Engineer: The target is an aldehyde dehydrogenase family protein from Dankookia rubra: MTSTDTELLELCAAWRQAVDRFIPIADRLAGMLDRDWSAADRVLNKEVEGEVFGLERRIFDTEAATLAGLKAKAGVLDYMDTAMGVSPNSEYAASLVTDIVALGAAW

The starting nanobody is: EVQLVESGGGLVQAGGSLRLSCAASGSSVRIGNVGWYRQAPGKQRVVVASILRNGYIWYSNSVKGRFTISRDNAKNTVYLQMNSLKPEDTAVYYCWLVSEDDDDYWGQGTQVTVSS

Backbone model:
Amino acid sequence: MTSTDTELLELCAAWRQAVDRFIPIADRLAGMLDRDWSAADRVLNKEVEGEVFGLERRIFDTEAATLAGLKAKAGVLDYMDTAMGVSPNSEYAASLVTDIVALGAAW
Amino acid sequence: EVQLVESGGGLVQAGGSLRLSCAASGSSVRIGNVGWYRQAPGKQRVVVASILRNGYIWYSNSVKGRFTISRDNAKNTVYLQMNSLKPEDTAVYYCWLVSEDDDDYWGQGTQVTVSS
């Protein structure tokens, strides 16, 4: 195995695609009072949201072994802010910091 | 058990600003979707701004660019910063919260009055 970051990069790409599918669904539903959501909409929202959250957990539970992996994880946090308007989760930011410290120690 | 307490409403002149807060007190609840809706006299309730549990933020077109919603999960508090207020923003503002178990909670409302 030549790089563990190959899988990390694939997760980040899958996450980006899942978020881009989620945003138009979220835009429609977020403007409705929750009690007005249909049962089908609740299922759809849980499905797409679960995919996004699942990928995020896998990404930030995966150590970055290279600069490319660090950039990919940072790009996920940046896209959360720019595409969804959400400051990075402190746990996810800490995951990135831990990776930077570990790589710096190996220099 | 879970209570939502809004604060920050009041009377303000057009062009002014107000910051609404909504604190969830009582038992620990895992917050999912949160938001603000408003109801003007004789009108239906409308969602003003919301944050979905995954962090997606939505604004109605009537407030986009003027209002900013935020949340502090450590304090279980939701905020609405309202800038460039207009008389048509006059309403009772309610926060609402849907837990991760799909239980929904509403506050008592806070009056916002914007004079010309």

How does it sit?

Analyst: It lies against a mostly helical surface. Numbering each chain sequentially, without an antibody scheme, its CDR2 residues Leu52, Tyr56 and Trp58 cover a patch around target Phe22, Ala26 and Ala30. Its framework meets target Leu33, and Asp102 in CDR3 pairs with target Lys46. All structures and binding effects here are computed predictions, not laboratory measurements.

Engineer: What does N33R do in CDR1, where asparagine hydrogen-bonds to target Asp34?

Analyst: It is predicted to strengthen binding, and this mutant becomes the working design. Arginine forms a salt bridge with Asp34 and rests against target Trp37, which probably outweighs having the target's positive Arg42 nearby.

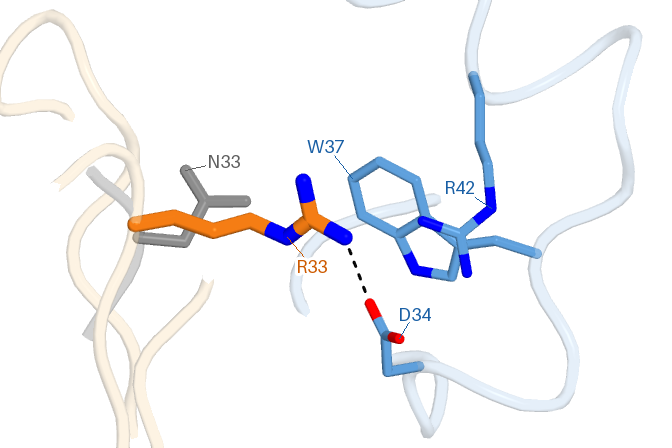
N33R, with the old side chain gray, the new one orange, and target Asp34, Trp37 and Arg42 blue. The close-ups each come from a single predicted structure, whose polar contacts are dashed; some don't hold up in repeat predictions, and the text doesn't count them.

Engineer: Binder Asp104 sits near the similarly charged target Asp34. What about D104W?

Analyst: That mutant is less likely to bind, by the model, so aspartate stays. Tryptophan leans on Asp34, but binder Arg33 loses its salt bridge there, apparently a poor trade.

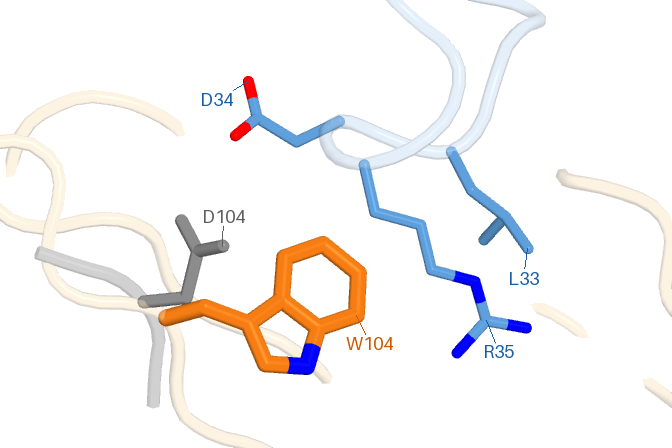
D104W beside target Leu33, Asp34 and Arg35.

Engineer: And I57S, where isoleucine only grazes target Met84 and Gly85?

Analyst: Predicted binding is essentially unchanged, and Ile57 stays. Serine grazes the same residues, suggesting this side chain contributes little.

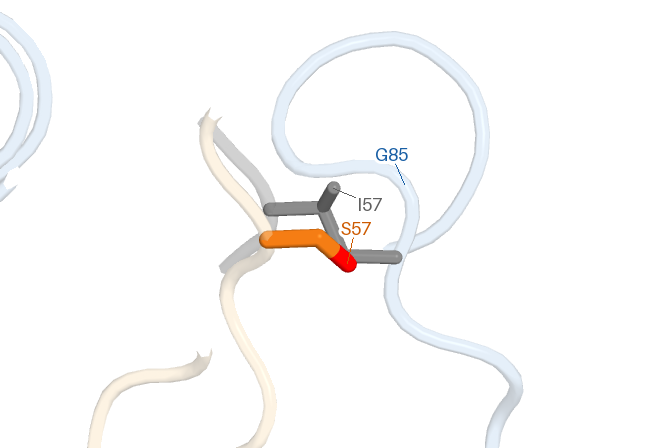
I57S beside target Gly85.

Engineer: Binder Leu52 touches target Phe22, Ala26 and Ala30. What happens with L52W?

Analyst: By the model, binding becomes more likely, and the mutation is kept. Tryptophan retains those contacts and reaches target Trp37, Asn45 and Glu49, probably filling the space between helices better. Binder Arg33 also gains hydrogen bonds to the target backbone at Ala30 and Met32, while binder Ser50 loses its bond to Ala30.

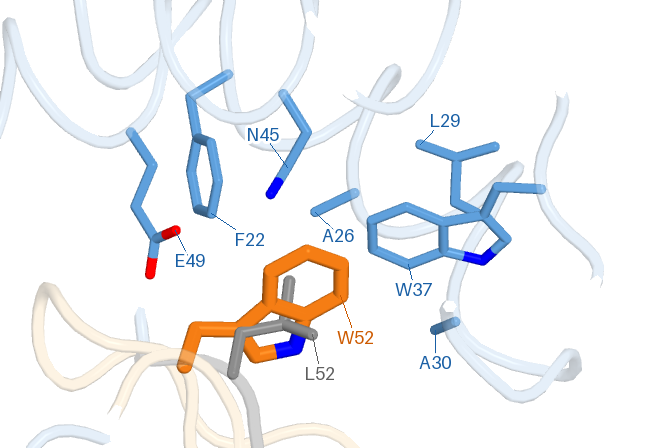
L52W among target Phe22, Ala26, Trp37 and Glu49.

Engineer: What about Y56D with D104Y? Tyr56 lies against target Phe22, Ile23, Ala26 and Met84 and hydrogen-bonds to Asp27, while Asp104 now pairs with target Arg35.

Analyst: Together they are predicted to weaken binding greatly, and neither is kept. The pose shifts, placing binder Asp56 near the target's negative Glu56, while binder Tyr104 meets target Asp34, Arg35 and Arg42. Removing a ring from a hydrophobic patch is a plausible cause, though the mutations aren't separated.

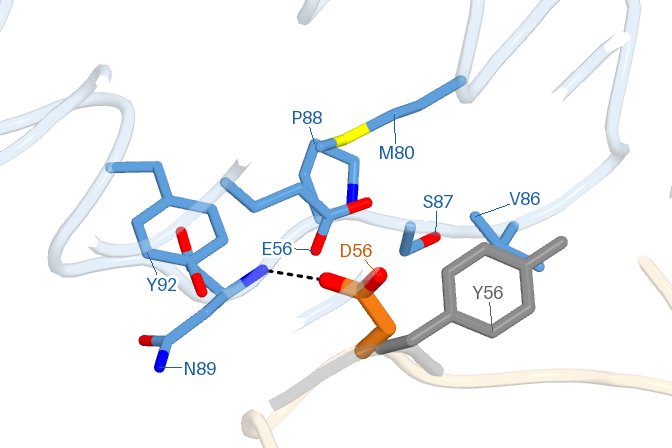
Y56D near target Glu56, Val86 and Asn89, with the old binder laid onto the new pose.

Engineer: And N54A with V98T? Asn54 contacts target Phe22, Glu49, Val52 and Phe53, and Val98 touches target Asp34.

Analyst: This mutant is more likely to bind, by the model, so both join the working design. Ala54 keeps a backbone hydrogen bond to Glu49 and still touches Val52, while Thr98 stays against Asp34. The contacts don't explain the gain, and neither mutation can be credited alone.

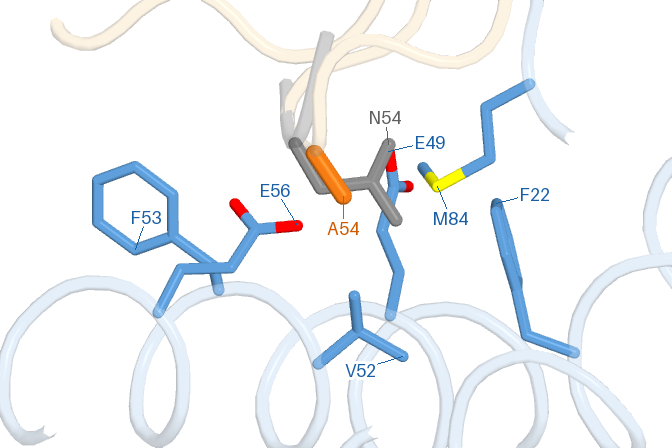
N54A near target Phe22, Glu49, Val52 and Phe53.

Engineer: Binder Trp52 now spans target Phe22, Ala26, Ala30, Trp37 and Glu49. What does W52L do?

Analyst: The reversal is predicted to weaken binding sharply, so tryptophan stays. Leucine falls short of Glu49, and binder Arg33 loses its bonds to the target backbone. The larger ring seems to support contacts beyond its own.

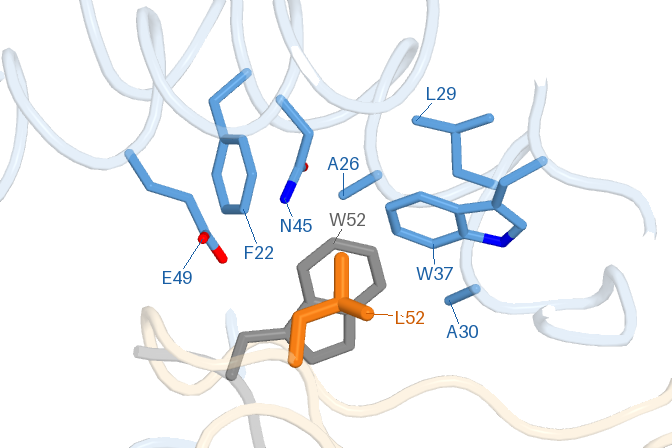
W52L among target Phe22, Ala30, Trp37 and Glu49.

Engineer: What about R33T with W52T? That changes the same tryptophan and the arginine holding target Asp34, Ala30 and Met32.

Analyst: Binding is far less likely, by the model, and both are dropped. No reliable placement emerges, so new contacts can't be read. Threonine may be too short at either site.

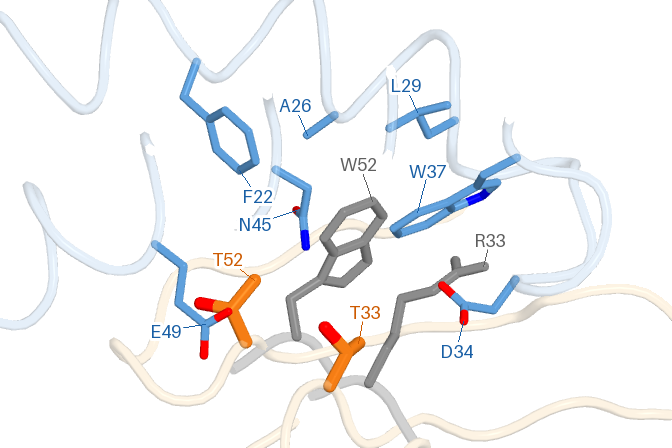
R33T and W52T with target Phe22, Asp34, Trp37 and Glu49.

Engineer: And E100D, where the binder's backbone hydrogen-bonds to target Lys46?

Analyst: The mutant is about as likely to bind, by the model, and Glu100 remains. The bond survives, as expected for one that doesn't use the side chain.

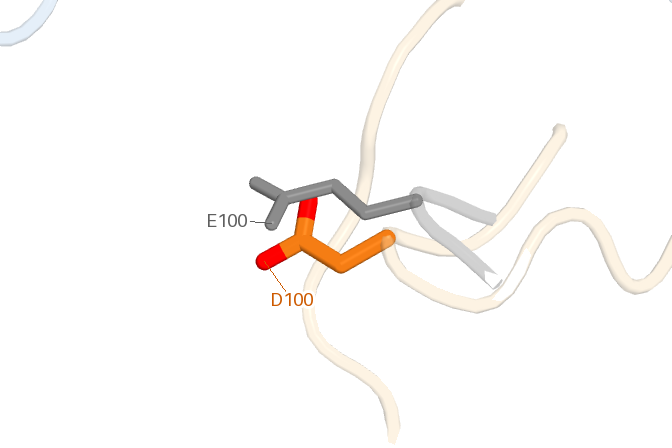
E100D, with no target residue close enough to draw.

Engineer: How does A54E with Y56I fare? Ala54 sits against target Glu49 and Val52, and Tyr56 covers the target's Phe22 patch.

Analyst: The pair is predicted to weaken binding severely and isn't kept. The pose is uncertain. Glutamate might repel Glu49, and isoleucine might cover less of the patch.

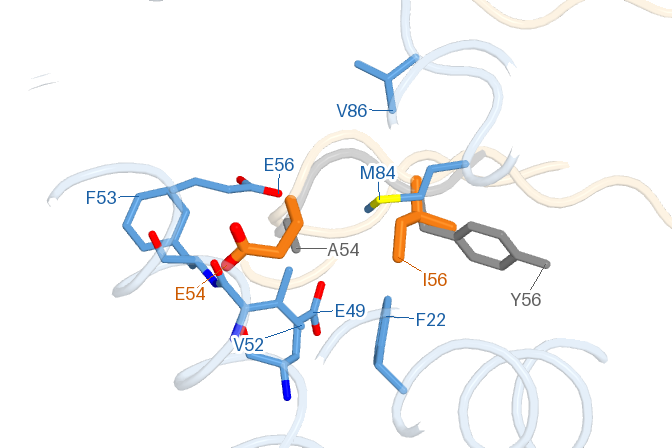
A54E and Y56I laid onto the earlier design's pose, near target Phe22, Glu49 and Met84.

Engineer: And Y56I alone, replacing the ring that touches target Phe22, Ile23, Ala26, Asp27 and Met84?

Analyst: By the model, it is much less likely to bind, so Tyr56 stays. Isoleucine keeps only Phe22 and Met84, and binder Ile57 loses its backbone bond to Met84. Tyrosine's reach and hydrogen bonding probably both help.

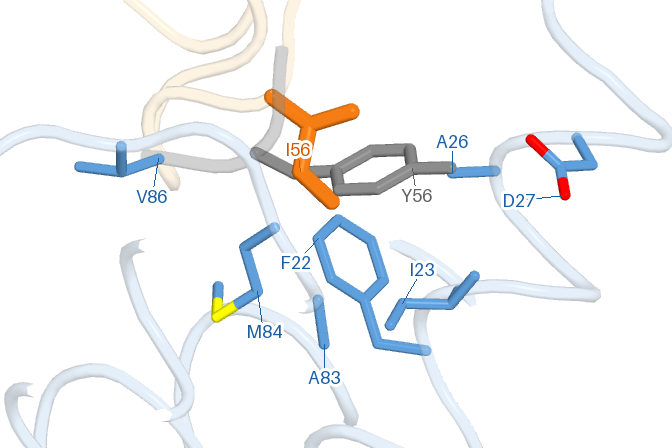
Y56I near target Phe22, Ile23, Asp27 and Met84.

Engineer: Binder Arg53 lies against target Glu49 and Phe53, its backbone bonded to Glu49. What about R53I?

Analyst: It is predicted to weaken binding and is set aside. Isoleucine preserves those contacts, but binder Arg33 loses its bonds to the target backbone, so the cost may be indirect.

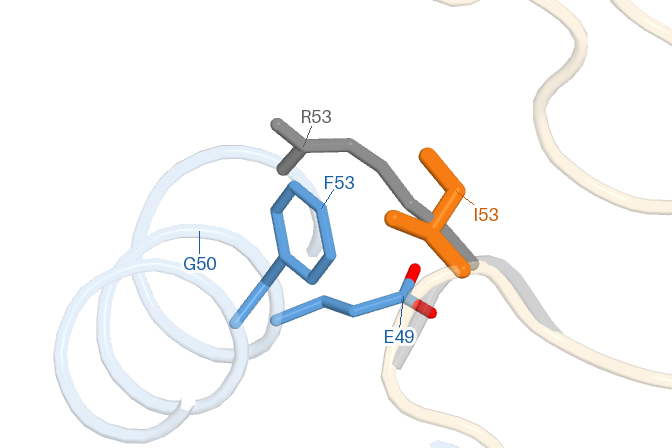
R53I beside target Glu49, Gly50 and Phe53.

Engineer: And R53T, starting from those same contacts?

Analyst: Binding is again less likely, by the model, and Arg53 remains. Threonine holds target Glu49 but loses Phe53, and the same Arg33 bonds vanish. Both replacements also remove a positive charge near Glu49, which may contribute.

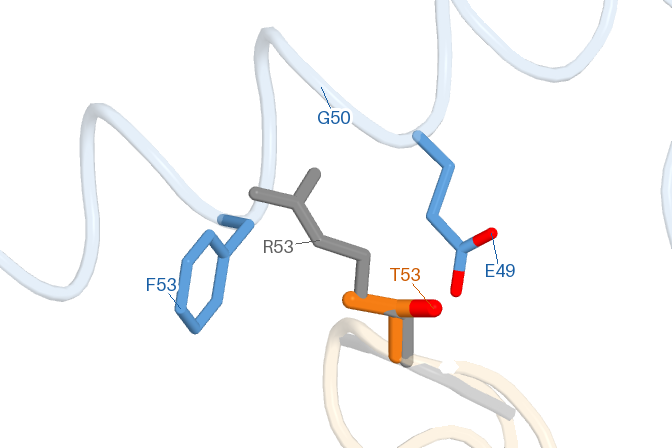
R53T beside target Glu49, Gly50 and Phe53.

Engineer: What of Y56T with T98N, changing the tyrosine on the target's Phe22 patch and the threonine against target Asp34?

Analyst: They are predicted to weaken binding greatly, leaving the working design unchanged. There is no dependable pose. Losing tyrosine could be enough, judging by Y56I, but asparagine's share is unknown.

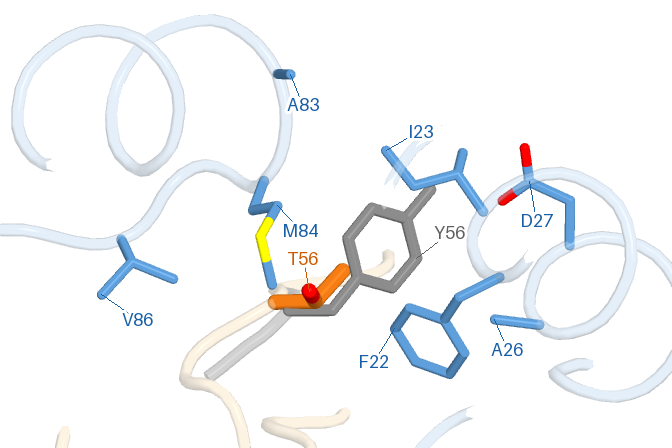
Y56T laid onto the earlier design's pose, near target Phe22, Asp27 and Met84.

Engineer: Binder Ala54 touches target Glu49 and Val52, with a backbone bond to Glu49. What does A54G do?

Analyst: It makes binding far less likely, by the model, so alanine stays. Glycine loses the bond and only brushes target Glu49 and Val86. Removing the methyl probably costs packing and loosens the loop.

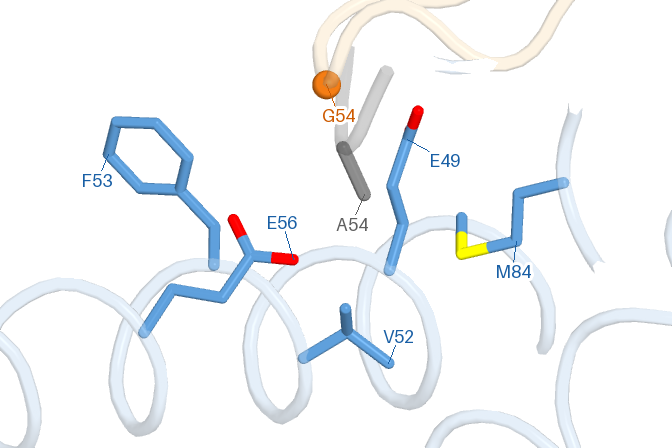
A54G near target Glu49, Val52 and Phe53.

Engineer: And W52F with W58I? Trp52 reaches from target Phe22 to Glu49, and Trp58 covers target Ala30 and Gly31.

Analyst: This mutant is much less likely to bind, by the model, and is discarded. It can't be placed with confidence. Smaller side chains may leave gaps, though neither mutation is isolated.

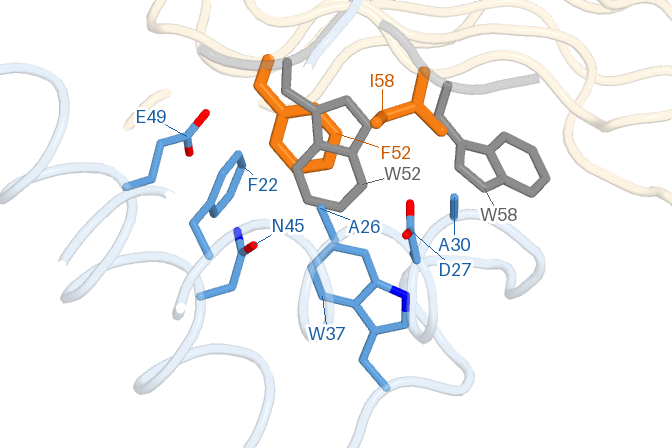
W52F and W58I with target Phe22, Ala30, Trp37 and Glu49.

Engineer: What about W52A with I57L? Besides that same Trp52, it changes Ile57, which touches target Gly85 and bonds backbone to backbone with Met84.

Analyst: The combination is predicted to weaken binding sharply, and neither is kept. Leu57 preserves isoleucine's contacts, whereas Ala52 hardly reaches target Phe22 and Glu49. The missing ring is the likelier cause.

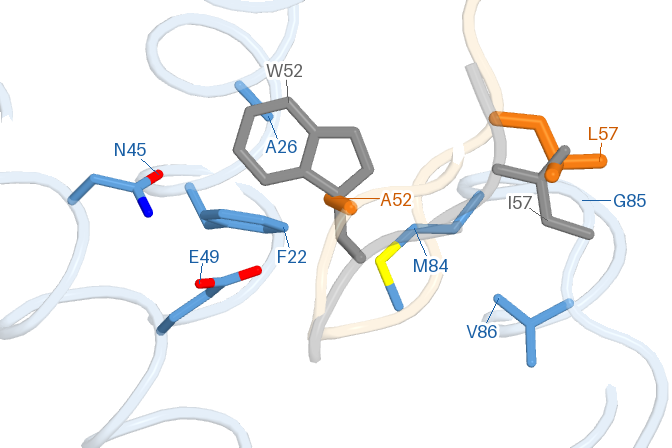
W52A and I57L near target Phe22, Glu49, Met84 and Gly85.

Engineer: And G55E with Y56F? Gly55 skims target Met84 and Val86, and Tyr56 bonds to target Asp27 from the hydrophobic patch.

Analyst: By the model, binding is far less likely, so both are dropped. No trustworthy pose appears. Phenylalanine lacks the hydroxyl for Asp27, and glutamate may crowd or strain the loop, so either could be responsible.

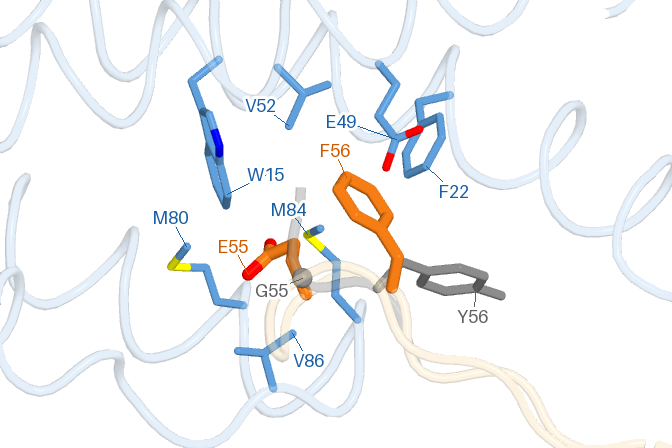
G55E and Y56F laid onto the earlier design's pose, near target Phe22, Met84 and Val86.

Engineer: Which design comes out best overall?

Analyst: The one carrying N33R, L52W, N54A and V98T, which by the model is far more likely to bind than the start and has a confidently predicted interface: EVQLVESGGGLVQAGGSLRLSCAASGSSVRIGRVGWYRQAPGKQRVVVASIWRAGYIWYSNSVKGRFTISRDNAKNTVYLQMNSLKPEDTAVYYCWLTSEDDDDYWGQGTQVTVSS

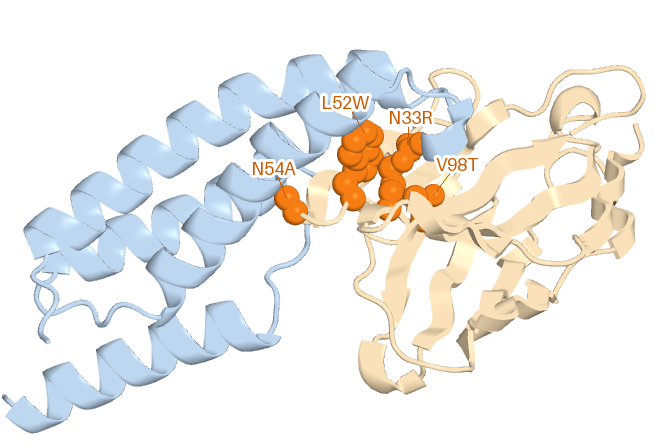
The final complex, with the target pale blue, the binder pale orange and the changed side chains as orange spheres.

Engineer: What does this target want from a binder?

Analyst: The predictions favor large aromatics in CDR2: tryptophan at 52 spanning target Phe22 to Glu49, and tyrosine at 56 covering the hydrophobic patch while bonding to target Asp27. Between them, they favor arginine at 53 and a small side chain, alanine, at 54, both with backbone bonds to target Glu49. In CDR1, arginine at 33 suits target Asp34 and the nearby backbone.

Binder positions 57 and 100 look more tolerant, and the separate value of Thr98 is unknown. The predictions argue against shrinking 52, replacing Tyr56 or Arg53, putting glycine at 54, or adding bulk at 104 that disturbs the Arg33 salt bridge.